# Side-chain swaps in a minibinder against a cysteine hydrolase

The target is a cysteine hydrolase from Xanthomonadaceae.

Target sequence: MPKLALLIVDVINHFAFDGARALAAAADAIHAPLRALRDRFDAAGLPVIYANDNWTDWHGGFPDLVASSLALGGTSARLAERLAPEDGHFYVLKPKHSAFMATALPVLLQQLDVDRLAIAGIAADSCVLATAIDAHMRDYRLWVPSDCTAARTPALKRAALHVLRYTCRAEVRPVRGGADPFGIRGAGATGSAPT

Starting minibinder: SGPFDLGIEDDEERKELTTLVFIILVLQFLLLRDSPAAVKFYKEVIMQLFDQQDVDEEEELKKAREELGMTDEEYEESLKFLKETDEERKRR

Folding the sequences together gives this model.
């Protein structure tokens, strides 16, 4: 039976770019619902996959990215402390905005027999949206919980969610509202279909 | 009611959201333009936006240039794509 997976985009981050301060603040605000969502996937035995820009300029792996983020302090360190991958999680390092572009993600998702993605992380209008569009063109069904993604302004987030909902046919209801569009609890058990 | 019937009755709010959606679509084109499948997808999406909202392509692309910090090359490539897309839409 095909599985659903959680894809966490760019939350391990140095915030070393123009406009980063506003995005960092917005990213800090989503950590709790994103952690709750990850915990639900872990409890159901469903895949959790991190897709991240390579802030270590290709000179290390994902653990080095986590270590460098912790060393920076501030929002970088707080997000890494709260959300860094644990044993059993998967990860890819991405050279471009879409998590699919020039990464192992397409092969990994096929090997995991995944047909549905919950996508979380930053930024809603940039890497998250590019990833969602790429996933949509590959026929994945999508959930982008509105409380698990952030943009540097509320207006950009609203516009990004509109594009996700209407062009990618993504479900966008928040985790906090009790939404479970793919039936995470049912997806971990044989014989149950999500509703 | 299509994908860009934004459900907003206030004209000023609707225009503001339309501009932000346009800016986001230009960004996504620039991010994914090396993929022929993505370009085809964006062409169809942008035609639907043009059919459903009054968009002055050059005026809105100038706003996108400012918001996104586009290079001259990115601006000209986007302008060419938008003009070709609108010409194709009008021929249909």
């Amino acid at each position: 039976m095909p599985k659903l997976a959680l894809l966490i985009v760019d939350v391990i981050n140095h915030f070393a770019f123009d406009g980063a301060r506003a995005l960092a603040a917005a990213a800090d605000a989503i950590h709790a619902p994103l952690r709750a969502l990850r915990d639900r996937f872990d409890a159901a035995g469903l895949p959790v996959i991190y897709a991240n820009d390579n802030w270590t300029d290709w000179h290390g792996g994902f653990p080095d990215l986590v270590a460098s983020s912790l060393a920076l302090g501030g929002t970088s360190a707080r997000l890494a402390e709260r959300l860094a991958p644990e044993d059993g999680h998967f990860y890819v390092l991405k050279p471009k905005h879409s998590a699919f572009m020039a990464t192992a993600l397409p092969v990994l998702l096929q090997q995991l027999d995944v047909d549905r993605l919950a996508i979380a992380g930053i930024a809603a209008d940039s890497c998250v949206l590019a990833t969602a569009i790429d996933a949509h063109m590959r026929d994945y069904r999508l959930w982008v919980p509105s409380d698990c993604t952030a943009a540097r302004t509320p207006a950009l987030k609203r516009a990004a969610l509109h594009v996700l909902r209407y062009t990618c046919r993504a479900e966008v209801r928040p985790v906090r509202g009790g939404a479970d569009p793919f039936g995470i609890r049912g997806a971990g058990a044989t014989g149950s279909a999500p509703t | 009611s299509g994908p860009f019937d934004l459900g907003i009755e206030d004209d000023e709010e609707r225009k503001e959201l339309t501009t932000l959606v346009f800016i986001i679509l230009v960004l996504q084109f620039l991010l994914l333009r090396d993929s022929p499948a993505a370009v085809k997808f964006y062409k169809e999406v942008i035609m639907q936006l043009f059919d459903q909202q009054d968009v002055d392509e050059e005026e809105e692309l100038k706003k996108a240039r400012e918001e996104l910090g586009m290079t001259d090359e990115e601006y000209e490539e986007s302008l060419k794509f938008l003009k070709e897309t609108d010409e194709e839409r009008k021929r249909r």

Every structure and binding effect described here is a computed prediction, not a measurement.

## 1. Pro3 to Thr

In the binder's opening loop, Pro3 rests on target Tyr166, and its backbone hydrogen-bonds to target His162. The swap to Thr has essentially no predicted effect on binding, so the starting design remains the running best. Thr keeps the tyrosine contact but loses the hydrogen bond, suggesting that this bond contributes little.

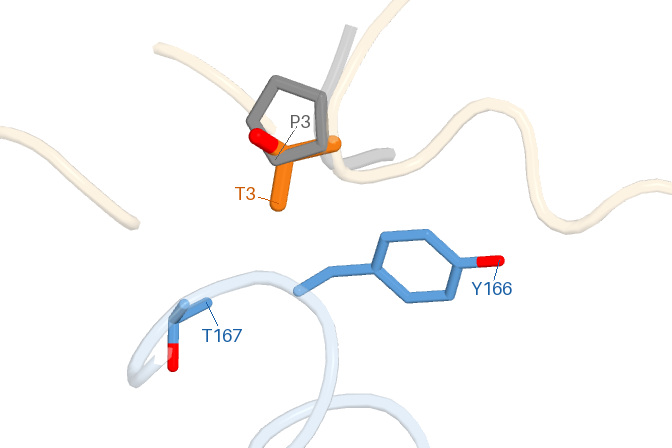
Pro3 to Thr beside target Tyr166 and Thr167, with the old side chain gray, the new one orange and target residues blue. Here and below, any dashes link polar atoms that lie close in one sampled model; the text goes by what most predictions agree on, which may be fewer bonds.

## 2. Phe41 to Trp

Phe41, in binder helix 2, lies against target Ile133, His136, Met137 and Thr167. With Trp here, predicted binding is far tighter, and the variant becomes the running best. Trp retains Ile133 and Thr167 and hydrogen-bonds to the Thr167 backbone, although binder Tyr42 leaves Ile133. The larger ring, with an NH donor that Phe lacks, probably fits this patch better.

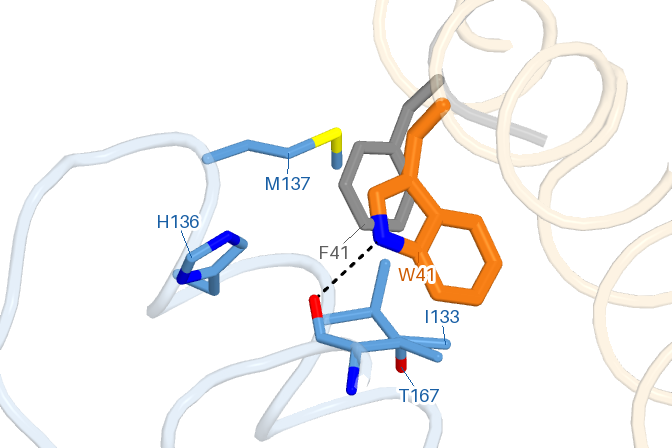
Phe41 to Trp among target Ile133, His136, Met137 and Thr167.

## 3. Pro3 to Asp and Glu67 to Gln

Binder Pro3 meets target His162 and Tyr166, while Glu67 in helix 3 forms a salt bridge with target Arg152. If we introduce both swaps, we see far looser predicted binding, and neither is kept. Asp finds no stable partner, Gln only grazes target Arg152 and Leu156, and binder Phe4 leaves His162. Either the loosened loop or the lost charge pair could be responsible.

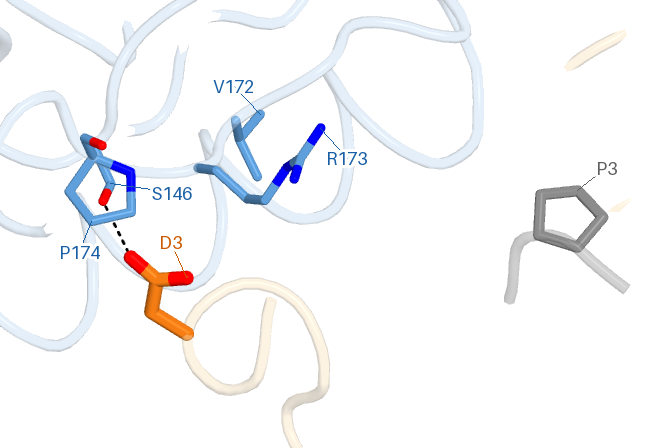
Pro3 to Asp, with the old binder overlaid on the new pose, near target Ser146, Val172, Arg173 and Pro174.

## 4. Leu31 to Glu

Leu31, in binder helix 1, leans on target His97. If it becomes Glu, binding is expected to be much poorer, so Leu stays. Glu still reaches His97, but binder Gln28 loses its hydrogen bond to target Ser126, and binder Leu32 leaves target Ala130. A partly buried charge probably unsettles these neighbors.

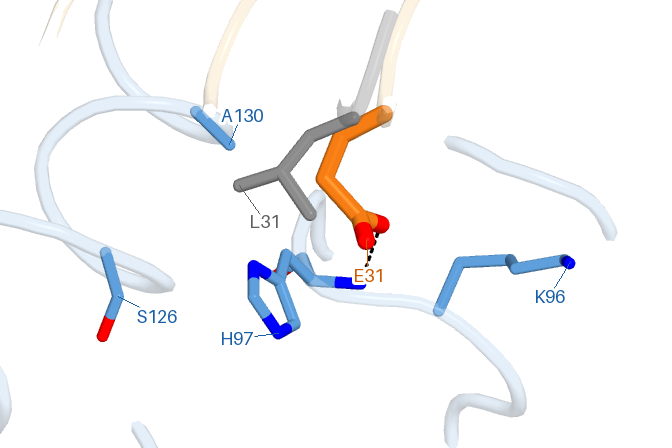
Leu31 to Glu near target Lys96, His97, Ser126 and Ala130.

## 5. Ile24 to Lys

Ile24, in binder helix 1, sits among target Asp125, Leu156, Ala159 and Ala160. When Lys is introduced, the modelled complex is far weaker, and the swap is dropped. No reliable pose emerges. A long, charged side chain plausibly fits this mostly nonpolar site badly, despite the nearby aspartate.

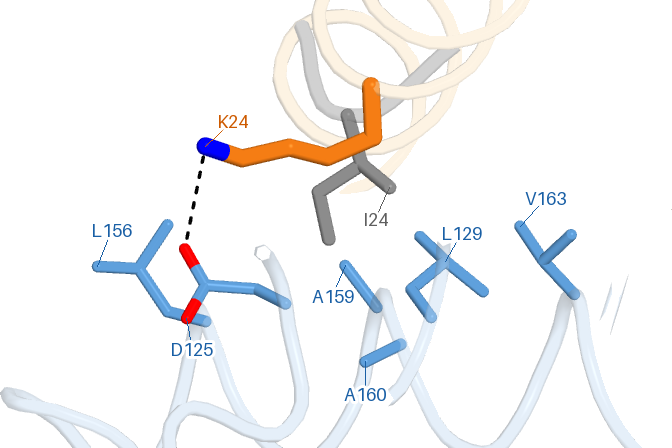
Ile24 to Lys among target Asp125, Leu156, Ala159 and Ala160.

## 6. Ile24 to Val and Asp34 to Glu

Binder Ile24 occupies that same site, while Asp34, in a binder loop, has no lasting target contact. The pair's predicted effect is favorable, giving a new running best. Val brushes the site lightly, Glu forms a salt bridge with target Lys96, binder Leu31 gains target Ser126, and binder Val21 loses target Val163. Glu's longer reach may explain the gain, but neither swap is tested alone.

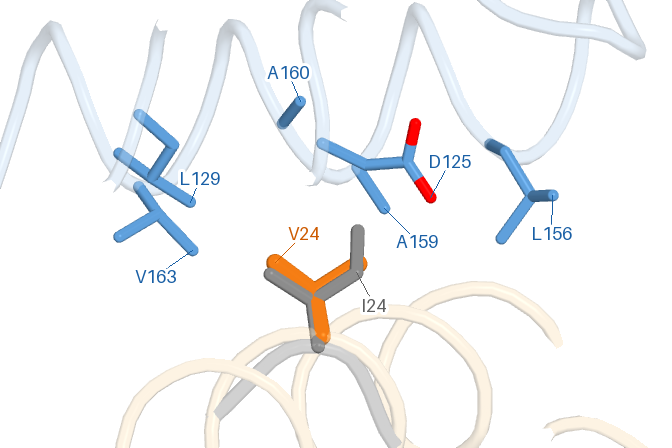
Ile24 to Val among target Asp125, Leu129, Leu156, Ala159, Ala160 and Val163.

## 7. Gln28 to Met and Leu32 to Gln

In binder helix 1, Gln28 hydrogen-bonds to the backbone of target Asp125, Ser126 and Ala130, and Leu32 touches target Ala130 and Ile133. This variant is predicted to bind far more loosely than the running best and is set aside. Met preserves nonpolar contacts but none of those bonds. Gln32 bonds to target Asp134, while binder Leu27, Leu31 and Ala38 lose contacts. The missing backbone bonds are a likely cost, though either swap may contribute.

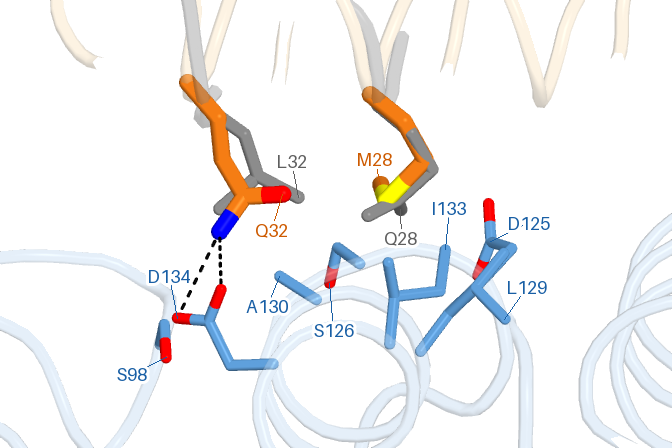
Gln28 to Met and Leu32 to Gln near target Asp125, Ser126, Ala130, Ile133 and Asp134.

## 8. Leu6 to Phe and Leu20 to Ala

Leu6, in the binder's opening loop, touches target His162, and Leu20 in helix 1 touches target Ala155. If we introduce both swaps, we see tighter predicted binding, and this becomes the running best. Phe stays on His162, while Ala only skims target Ala155 and Ala159. An aromatic ring may suit the histidine better, although the two effects cannot be separated.

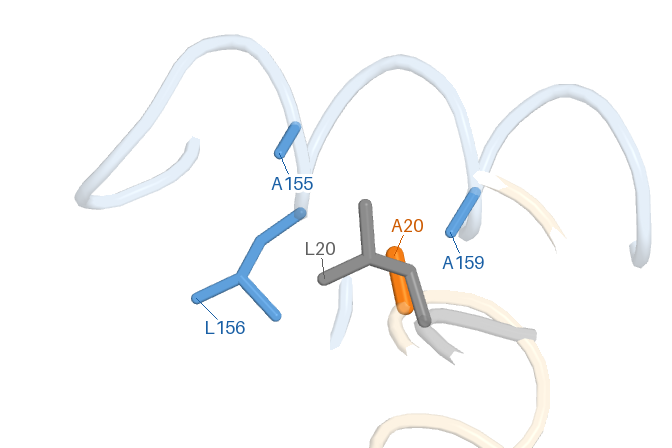
Leu20 to Ala beside target Ala155, Leu156 and Ala159.

## 9. Pro3 to Ile and Leu25 to Met

Binder Pro3 meets target His162 and Tyr166, and Leu25 in helix 1 meets target Val163. If both are swapped, binding is expected to be poorer, so neither carries forward. Both new residues keep the old contacts, while binder Phe4 loses target Thr167. These small changes do not clearly explain the result.

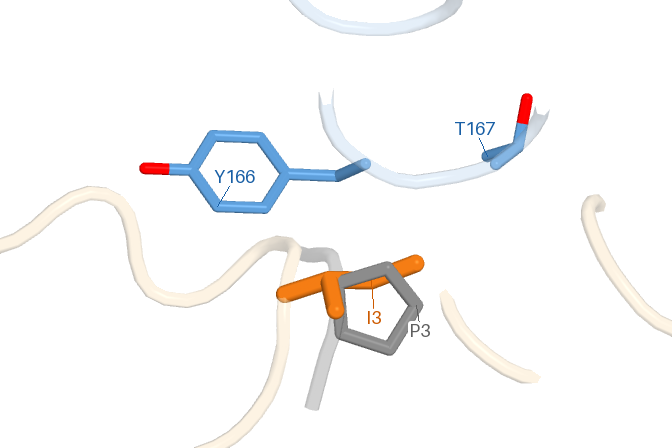
Pro3 to Ile beside target Tyr166 and Thr167.

## 10. Val24 to Phe and Trp41 to Met

Binder Val24 now touches target Asp125, and Trp41 covers target Ile133, Val163 and Thr167. When Phe and Met are introduced, the computed complex is far weaker, and the running best stands. The pose is too uncertain to read, but Phe may crowd its site while Met underfills the space Trp occupies.

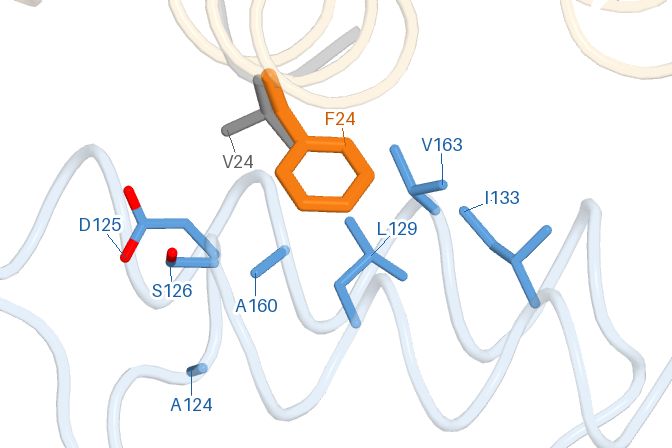
Val24 to Phe, overlaid on the earlier design's pose, near target Asp125, Leu129, Ala160 and Val163.

## 11. Leu17 to Trp and Gln28 to Leu

In binder helix 1, Leu17 lies on target Arg158 and Ala159, and Gln28 bonds to the target backbone. The predicted effect of these swaps is strongly unfavorable, and both are discarded. No dependable pose results. Leu cannot make Gln's side-chain hydrogen bonds, a plausible cause, though Trp's bulk may also matter.

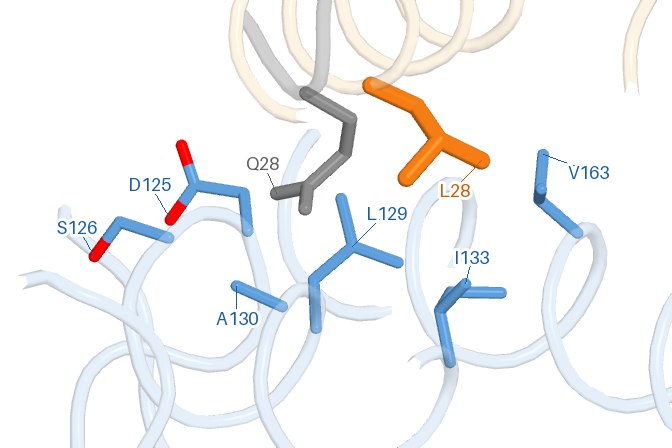
Gln28 to Leu among target Asp125, Ser126, Leu129, Ala130 and Ile133.

## 12. Leu25 to Ile and Glu34 to Arg

Binder Leu25 touches target Val163, and binder Glu34 pairs with target Lys96. Predicted binding with both swaps is far looser than for the running best, which is retained. Neither new residue holds a target contact, despite gains at binder Leu27, Trp41 and Tyr42. Arg may be repelled by the lysine, and Ile's different branching may put the valine out of reach.

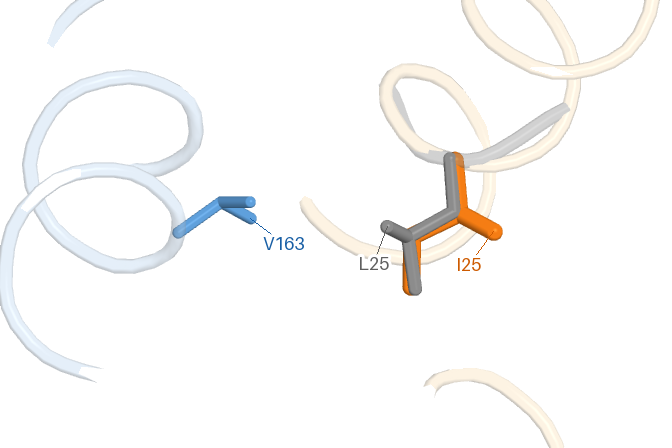
Leu25 to Ile beside target Val163.

## 13. Leu17 to Tyr

Binder Leu17 rests on target Arg158 and Ala159. If we introduce Tyr, predicted binding holds about steady, and Leu stays. Tyr hydrogen-bonds to target His162 and binder Val24 gains Ala159, but binder Glu13 loses its salt bridge to Arg158. The gains and losses may cancel.

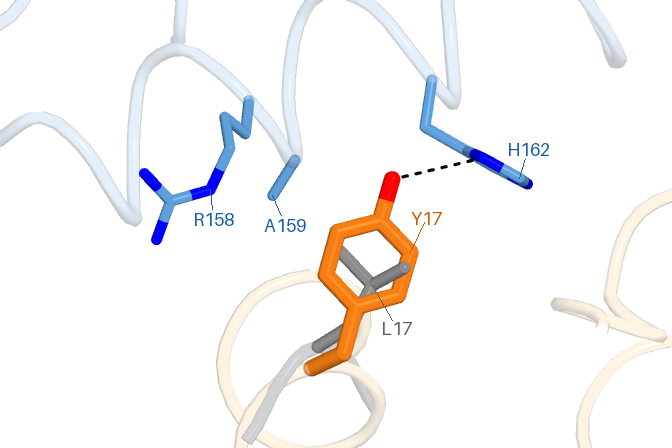
Leu17 to Tyr near target Arg158, Ala159 and His162.

## 14. Leu31 to Asn and Trp41 to Phe

Binder Leu31 contacts target His97 and Ser126, and Trp41 spans target Ile133, Val163 and Thr167. If both swaps are made, binding is expected to be poorer, so neither is adopted. Asn hydrogen-bonds to His97, and Phe resumes its original contacts. Variant 2 points to the loss of Trp as the likely cost, leaving Asn's effect unresolved.

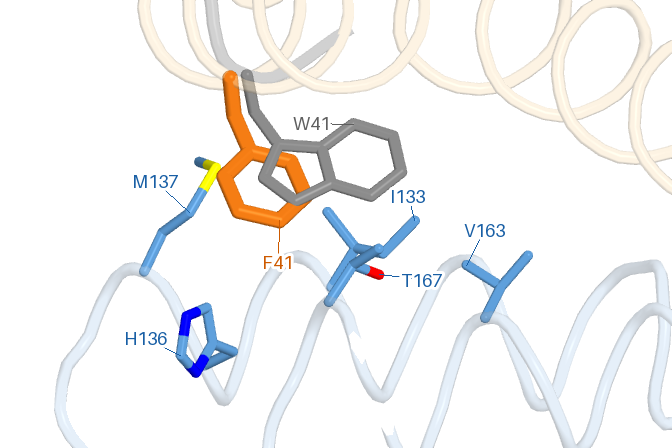
Trp41 to Phe among target Ile133, His136, Met137, Val163 and Thr167.

## 15. Leu17 to Asp and Ala38 to Ile

Binder Leu17 touches target Arg158 and Ala159, and Ala38 in helix 2 touches target Met137. When Asp and Ile are introduced, the modelled complex is much weaker, and both are dropped. Asp pairs with Arg158 as binder Glu13 loses that bridge. Ile adds target Asp134, while binder Phe4 leaves target Thr167. Asp may sacrifice nonpolar contact merely to replace an existing bridge, or Ile may crowd helix 2.

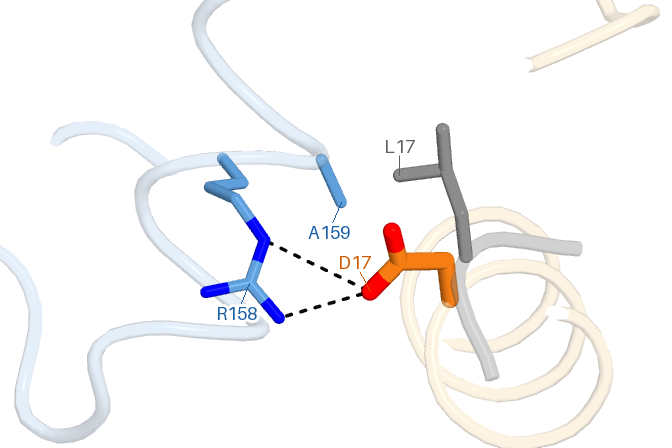
Leu17 to Asp beside target Arg158 and Ala159.

## 16. Val24 to Phe and Trp41 to Tyr

Binder Val24 meets target Asp125, and Trp41 meets target Ile133, Val163 and Thr167. The computed effect of this pair is strongly unfavorable, leaving the running best unchanged. No trustworthy pose is found. Phe24 is shared with variant 10, which suggests crowding, but both variants also remove Trp41.

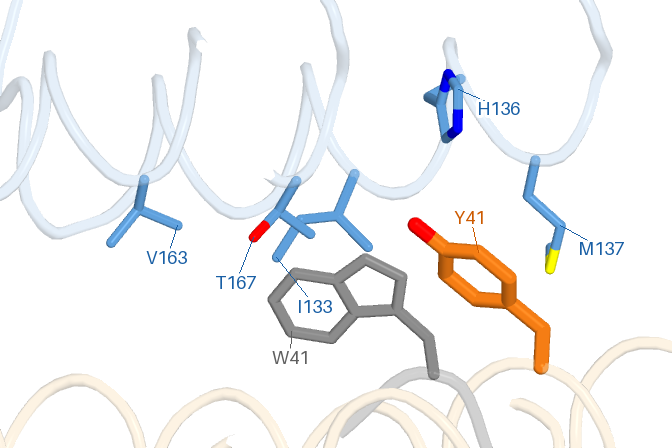
Trp41 to Tyr among target Ile133, His136, Met137, Val163 and Thr167.

## What the target wants

The best design overall is variant 8, predicted to bind far better than the start. It carries Leu6 to Phe, Leu20 to Ala, Ile24 to Val, Asp34 to Glu and Phe41 to Trp.

Final sequence: SGPFDFGIEDDEERKELTTAVFIVLVLQFLLLRESPAAVKWYKEVIMQLFDQQDVDEEEELKKAREELGMTDEEYEESLKFLKETDEERKRR

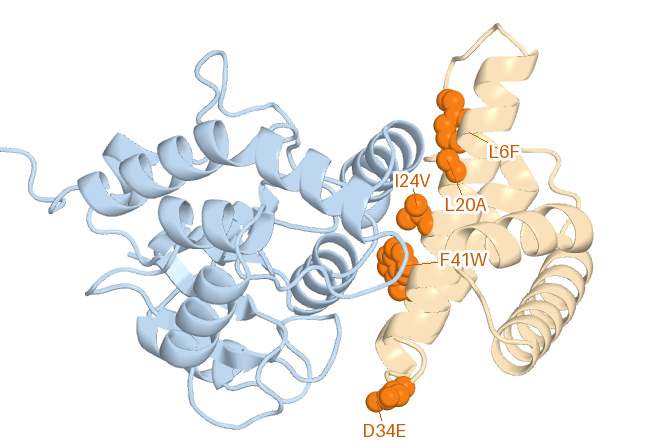
The final complex, with the target pale blue, the binder pale orange and side chains that differ from the start as orange spheres.

The predictions favor a binder whose helix 1 presents Gln28 to the target backbone, flanked by nonpolar side chains: a compact one at 24 and Leu at 25, 31 and 32. In helix 2, they favor Trp41 against target Ile133, Val163 and Thr167, the only gain traced to a single swap. Around this core, the favored design sets Phe6 on target His162 and pairs binder Glu13, Glu34 and Glu67 with target Arg158, Lys96 and Arg152, respectively.

On the binder, the predictions tolerate Thr3 and Tyr17 but argue strongly against Lys24 and Glu31, both charges at nonpolar positions. Less certainly, because the swaps come in pairs, they disfavor a bulky ring at 24, a nonpolar replacement for Gln28, and loss of the negative charge at 34 or 67.